User: The target is a universal stress protein from an Actinomycetes bacterium, with the sequence: MNPIMLATDGSPTAEEATKIAIELAAALDAPLLVVSCWEVPHQAVAFGYAPMVPDLDRIGKEEAEEVAERAAERARGAGAAAMALVRRGDPGRELCAIAEERDVRLIVVGSHGWGALRRLAFGSVSTAVLHHARQPVLVVPETTVAAETNGCLREAARSAR

The starting design is a 93-residue minibinder: HDDDDDDDGEIVYIDIFEDEDGNVEINLTKTVDDDDDDDDEEFKKVLEKLKELIKVLLENGHKRLQVELKYYKNKDNLEDIEEIIEALIKILQ

In silico complex, binder last:
Amino acid sequence: MNPIMLATDGSPTAEEATKIAIELAAALDAPLLVVSCWEVPHQAVAFGYAPMVPDLDRIGKEEAEEVAERAAERARGAGAAAMALVRRGDPGRELCAIAEERDVRLIVVGSHGWGALRRLAFGSVSTAVLHHARQPVLVVPETTVAAETNGCLREAARSAR
Amino acid sequence: HDDDDDDDGEIVYIDIFEDEDGNVEINLTKTVDDDDDDDDEEFKKVLEKLKELIKVLLENGHKRLQVELKYYKNKDNLEDIEEIIEALIKILQ
Repeated sequence: MNPIMLATDGSPTAEEATKIAIELAAALDAPLLVVSCWEVPHQAVAFGYAPMVPDLDRIGKEEAEEVAERAAERARGAGAAAMALVRRGDPGRELCAIAEERDVRLIVVGSHGWGALRRLAFGSVSTAVLHHARQPVLVVPETTVAAETNGCLREAARSAR
Repeated sequence: HDDDDDDDGEIVYIDIFEDEDGNVEINLTKTVDDDDDDDDEEFKKVLEKLKELIKVLLENGHKRLQVELKYYKNKDNLEDIEEIIEALIKILQ
């Protein structure tokens, strides 16, 4: 059975995506692959913080593992088969690579992550996945986004036809 | 992967969003116009499931839910997308 992939960074904006992914996996009787990514800040390497890189890498990995395992445990508690997977690197690239490697049937992401600008329709990770993934992508916003809806957000797409 | 099996060349975006008046709208954006679409029967099934999803969203107070569903329109993806939409209907009821 091809898995459903949930990408999460543990942020509050990822909560609705997590709920939907868990329930989808259970409803489809599909495995849930929970993926969290970590990376060492590019600036730390560039500015000669090389002695700190092993500690930052370890801390980042441990945090990603905890985030992914927490969601996987929630999925198991809801009756879904789930496993956690972590990957070092840029989330947009690594999520698409994992989805291809694991023959994922659906990628589920939140619209935004930590520190994302809410006035944008999508954050950097969801934008990259929508642009590059070959699998179906479901982007789930947090429930409070609709209060800031602007009536003309979709007009540009229609007029290009 | 830039030209491997993209022979249908069609990406479909399904945007379900709540407008400023509280109405739920669906916008379908294709990379190719519908007038050359020859698999209308399978896509019509997807559209009927989308209508059902909207009804469930409205009945259960999900007026603020925005769902973006991207997929490549081809035979395998249409069946899989239909199943995914059915599951969404079931879990959102």

How does it sit on the target?

Model: It has no reliably predicted placement. All structures here are computer models, and binding effects are predicted from their interfaces rather than measured.

User: What does E68F do in the binder's third strand?

Model: It is predicted to bind more tightly and becomes the current lead. The binder now has a defined placement, with F68 against target F122, L130 and V139 and a backbone hydrogen bond to V139. This greasy patch probably suits an aromatic ring better than a charged glutamate.

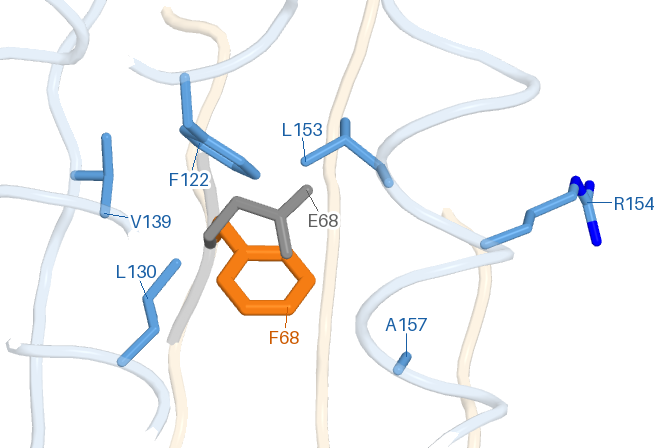
E68F near target F122, L130 and V139, with the old side chain gray, the new one orange and target residues blue. Throughout, dashed lines are the polar contacts of just the one model drawn; the text follows the consensus of the predictions, so the two can differ.

User: What about D33H, in a loop?

Model: Predicted binding is essentially unchanged, so the current lead stays. Neither aspartate nor histidine keeps a lasting hold on the target.

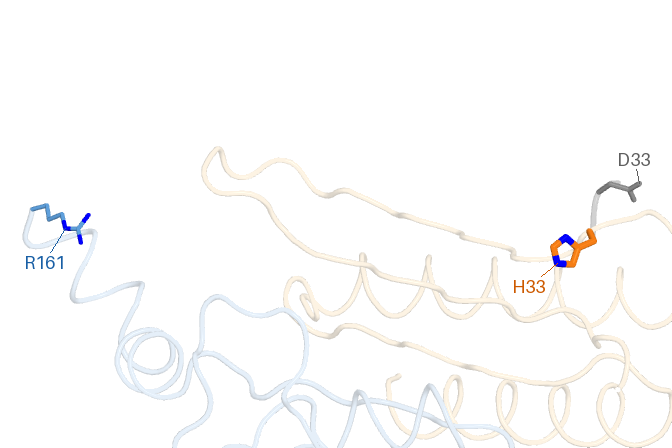
D33H with target R161.

User: And E83A, in the fourth helix?

Model: It is predicted to bind about as well, and is not kept. E83 lies against target L28 and forms a salt bridge with target R105, whereas alanine only grazes L28. That charge pair seems dispensable here.

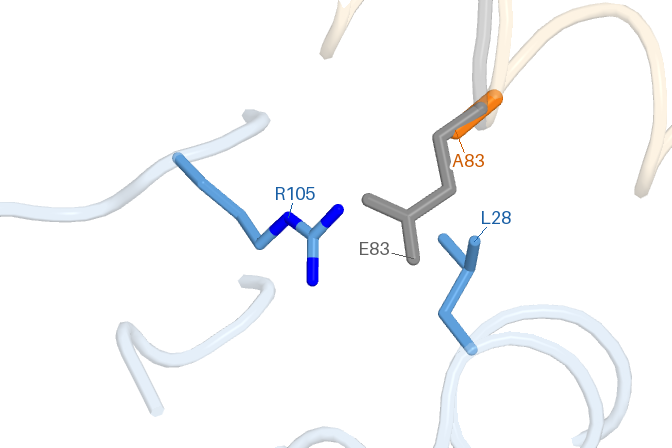
E83A with target L28 and R105.

User: How does I81G/I91T fare in that helix?

Model: This mutant is a far poorer predicted binder and is discarded. I81 rests on target P136, and I91 on target I20, E23 and L24. With both replaced, the placement becomes uncertain. Both mutations remove hydrophobic bulk, and glycine can weaken a helix, but their effects cannot be separated.

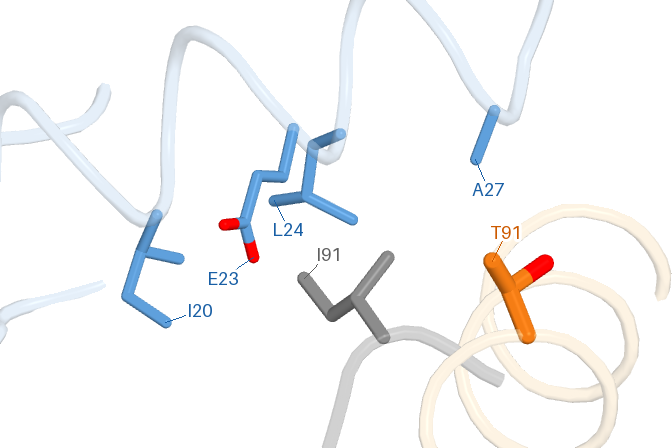
I91T, laid onto the earlier design's pose, with target I20, E23, L24 and A27.

User: What happens with Q66T, in the third strand?

Model: It is predicted to stabilize the complex greatly, making E68F/Q66T the current lead. Both side chains touch target P141, but the binder repositions: its N77 gains contact with target P136 while its E83 leaves target L28. Threonine's branched side chain favors strands, which may help seat this one.

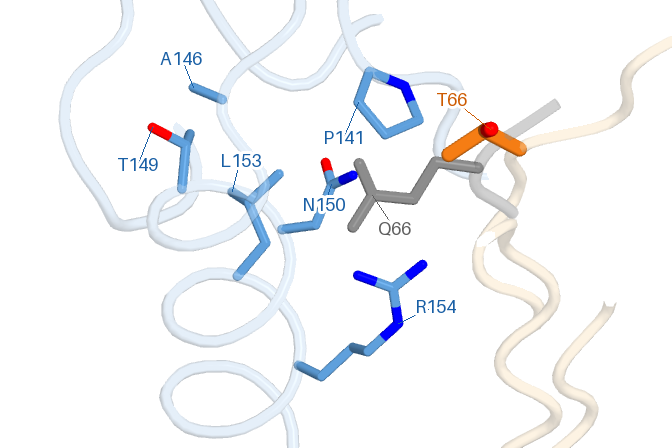
Q66T with target P141 and nearby A146, T149 and N150.

User: What does K70R/I91V do?

Model: The pair is predicted to bind far more weakly and is dropped. Like lysine, R70 touches target L130 and hydrogen-bonds to its backbone, but the backbone bond to target V137 disappears. V91 still meets target E23 and L24. Binder N77 leaves P136, and binder E83 returns to L28. Either mutation could be responsible.

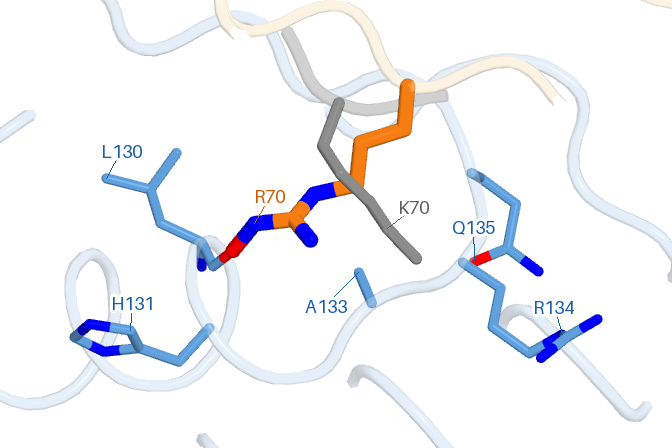
K70R, with the old binder laid onto the new pose, near target L130, H131 and A133.

User: And Y13D, in the first strand?

Model: It is predicted to bind much worse, so the current lead holds. Neither residue consistently touches the target, yet the binder moves, again trading its N77 contact for E83 against target L28. Local contacts do not explain this; aspartate, a poor strand former, may disturb the fold.

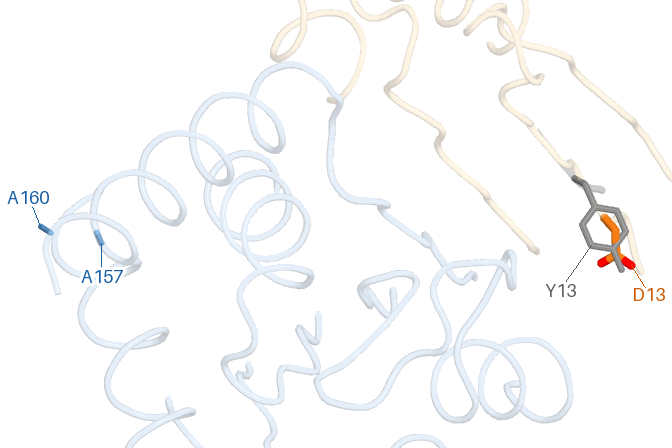
Y13D with target A157 and A160.

User: What about F68V?

Model: Valine is predicted to destabilize the complex severely and is rejected. It keeps phenylalanine's partners, target F122, L130 and V139, and the backbone bond. However, binder V67 loses target L138, and binder N77 loses P136. Given the glutamate result too, this site seems to need both hydrophobicity and bulk.

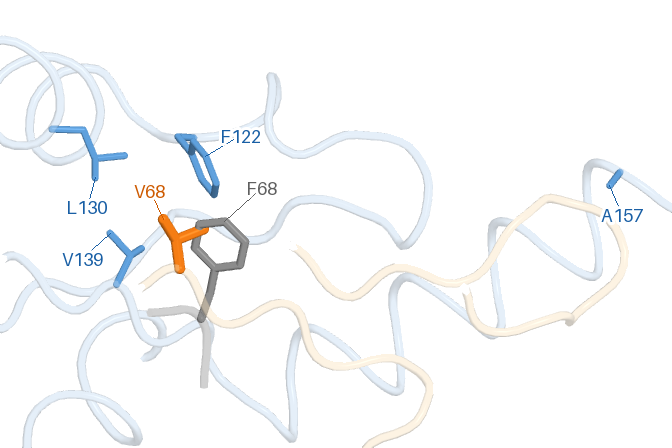
F68V with target F122, L130 and V139.

User: How does the loop mutation R64G fare?

Model: It is a poorer predicted binder and is left behind. The binder shifts, though neither residue has a persistent target partner. Contacts offer no explanation, but glycine might loosen the approach to the third strand.

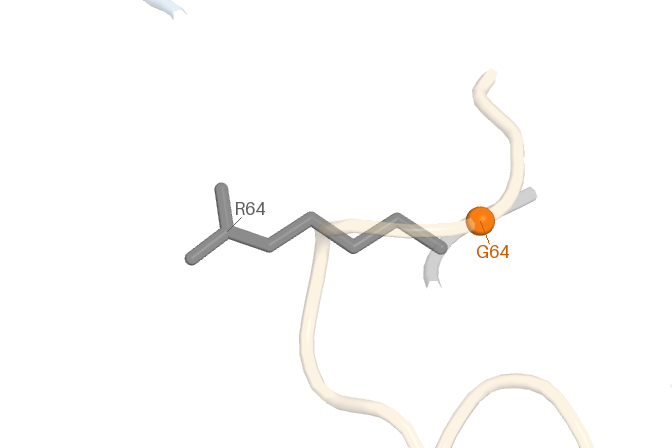
R64G, with no target residue close enough to draw.

User: What happens with E20L/K70R?

Model: This mutant is predicted to bind far worse and is set aside. Loop position 20 stays clear of the target. R70 retains only the hydrogen bond to target L130's backbone, losing its packing there and its bond to V137. Binder F68 loses its backbone bond to V139, while binder L69 and Y71 leave L138 and P136. The strand appears to peel away. K70R is a suspect, but neither mutation is isolated.

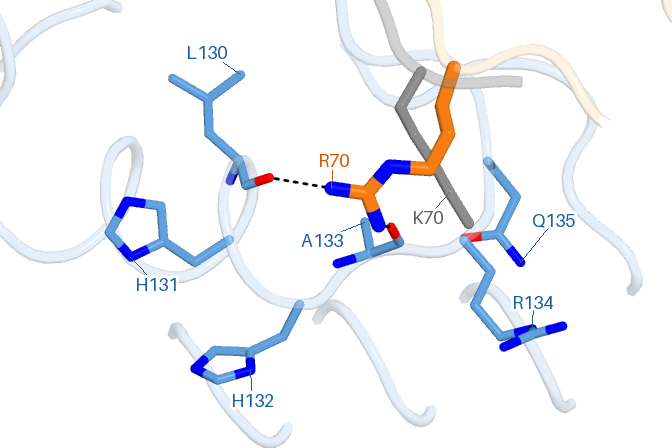
K70R, with the old binder laid onto the new pose, near target L130, H131 and H132.

User: And I91V alone?

Model: It is predicted to bind much more weakly, so isoleucine stays. Valine still touches target E23 and L24, but the binder shifts and its N77 loses P136. Being one carbon smaller, valine may fill the site less well. This mutation could by itself account for the K70R/I91V result.

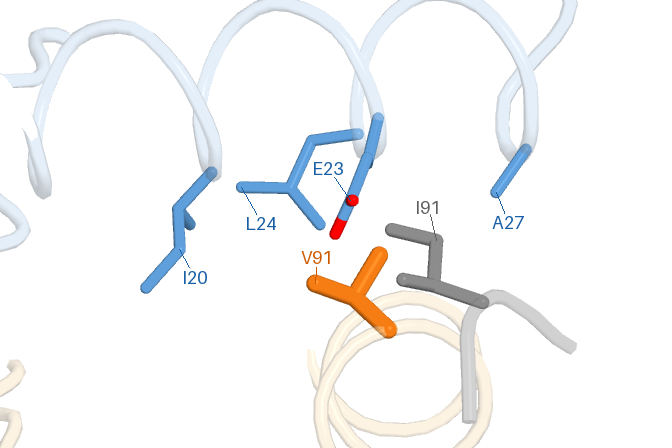
I91V with target I20, E23, L24 and A27.

User: What does I84K do in the fourth helix?

Model: It is predicted to destabilize the complex sharply and is not adopted. I84 sits against target L106; with lysine, the binder has no dependable placement. A positive charge probably fits badly against leucine, especially beside target R105.

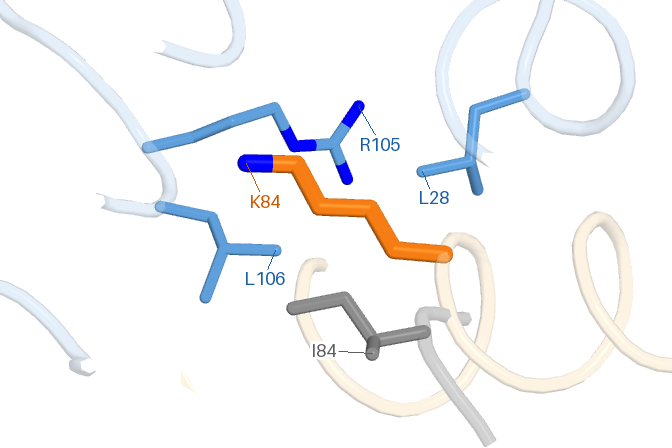
I84K, laid onto the earlier design's pose, with target L28, R105 and L106.

User: What about E20R/L88M?

Model: The result is a much poorer predicted binder, and the current lead remains. Position 20 has no lasting target contact with either residue. M88 meets target L24 as leucine does, but the binder moves and its N77 loses P136. The contacts do not reveal which mutation matters.

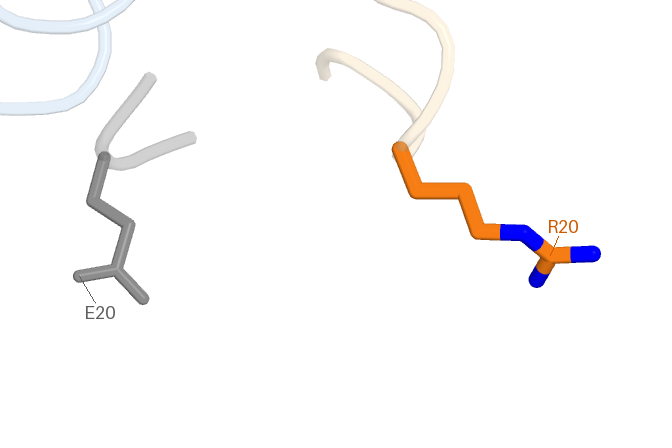
E20R, with the old binder laid onto the new pose and no target residue close enough to draw.

User: And A87K, in the fourth helix?

Model: Lysine is predicted to bind far worse and is discarded. Alanine nestles against target L28, while lysine reaches A27 too. The binder shifts, its T66 losing target P141 and its N77 losing P136. The long, charged side chain may crowd a snug, nonpolar spot.

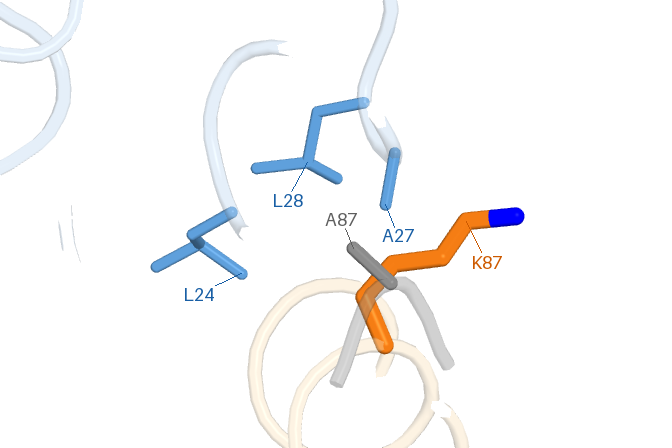
A87K with target L24, A27 and L28.

User: How does F17T/T66E fare?

Model: Together they are predicted to bind far more weakly, and neither is kept. Position 17, in the first strand, has no regular target partner before or after. T66 rests on target P141, whereas glutamate only brushes V139 and P141, and binder N77 again loses P136. Glutamate resembles the original glutamine and may suit the strand less, but F17T could also contribute.

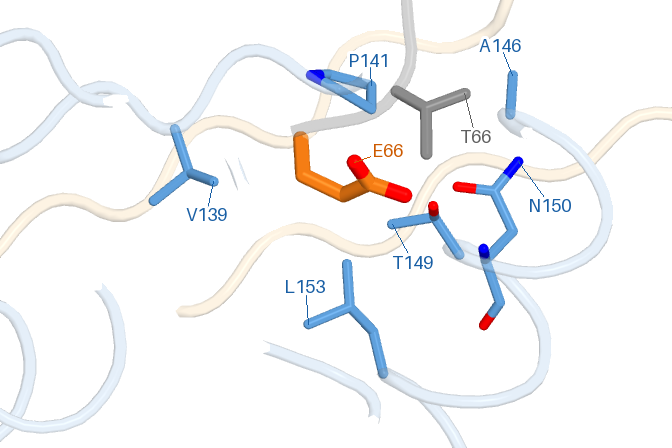
T66E, with the old binder laid onto the new pose, near target V139 and P141.

User: What happens with I91M?

Model: It is predicted to bind about equally well, so isoleucine is retained. Despite some repositioning, methionine keeps contact with target E23 and L24. Alongside valine, this suggests that sufficient hydrophobic size matters more here than branching.

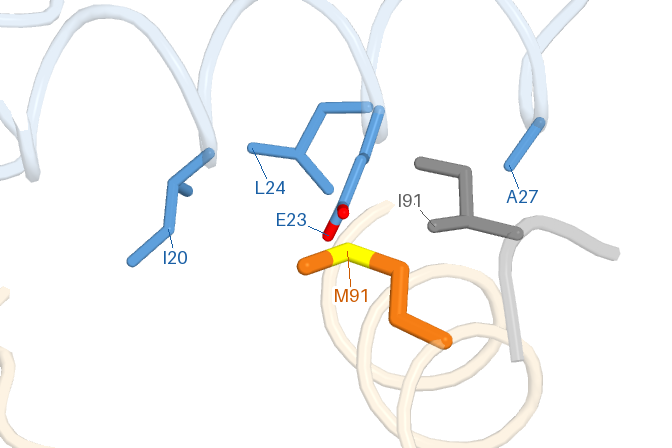
I91M with target I20, E23, L24 and A27.

User: What does T31H do in its loop?

Model: It is a far poorer predicted binder and is dropped. Neither residue engages the target consistently, yet the binder shifts and its N77 loses P136. The cause is not apparent from contacts at position 31.

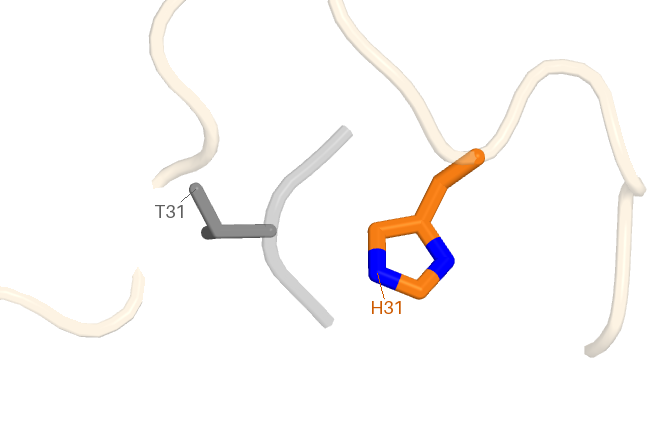
T31H, with the old binder laid onto the new pose and no target residue close enough to draw.

User: And E20L/Y71F?

Model: This mutant is predicted to bind better and becomes the current lead. The binder adjusts, and L20 lightly touches target R161, where glutamate has no lasting contact. In the third strand, F71 lies against target P136 as tyrosine does, suggesting the hydroxyl is unnecessary. Neither mutation can be credited alone.

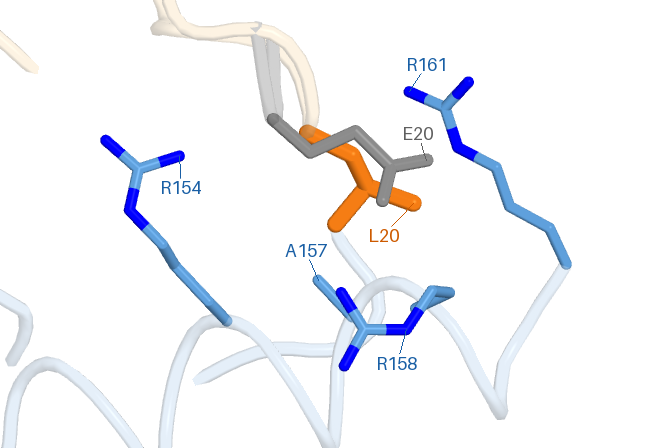
E20L, with the old binder laid onto the new pose, near target R154, A157, R158 and R161.

User: Which design is best overall, and what does this target want?

Model: E20L/Q66T/F68 with Y71F, that is, E20L/Q66T/E68F/Y71F relative to the start, is predicted to bind far better than the starting design, with a confidently modelled interface. Its sequence is: HDDDDDDDGEIVYIDIFEDLDGNVEINLTKTVDDDDDDDDEEFKKVLEKLKELIKVLLENGHKRLTVFLKFYKNKDNLEDIEEIIEALIKILQ

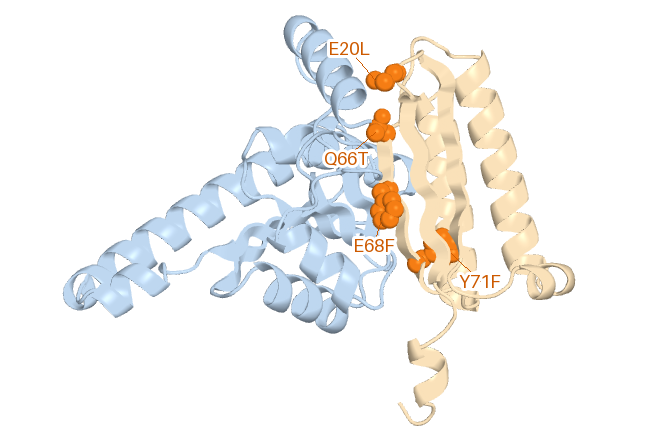
The final complex, with the target pale blue, the binder pale orange and side chains that differ from the start as orange spheres.

The predictions favor a binder strand paired with the target's strand, through backbone bonds from binder F68 to target V139 and binder K70 to target V137. Position 68 wants a large hydrophobic ring against target F122, L130 and V139. Position 66 favors threonine, beside target W114 and P141. Binder V67 and L69 cover target L138, and an aromatic at 71 meets target P136. Lysine is the safer choice at 70, although arginine appears only in paired mutations.

The binder's fourth helix supplies the other main surface: I81 against target P136, I84 against L106, a small A87 against L28, L88 against L24, and isoleucine or methionine at 91 against E23 and L24. Binder N77 touching target P136 often accompanies better predicted binding. Binder D80 and E83 form salt bridges with target R105, though E83 appears dispensable in an earlier lead.

The predictions argue against shrinking 68 or 91 and against lysine at 84 or 87. They also favor keeping binder Y13, T31 and R64, whose replacement weakens predicted binding even though none holds onto the target directly.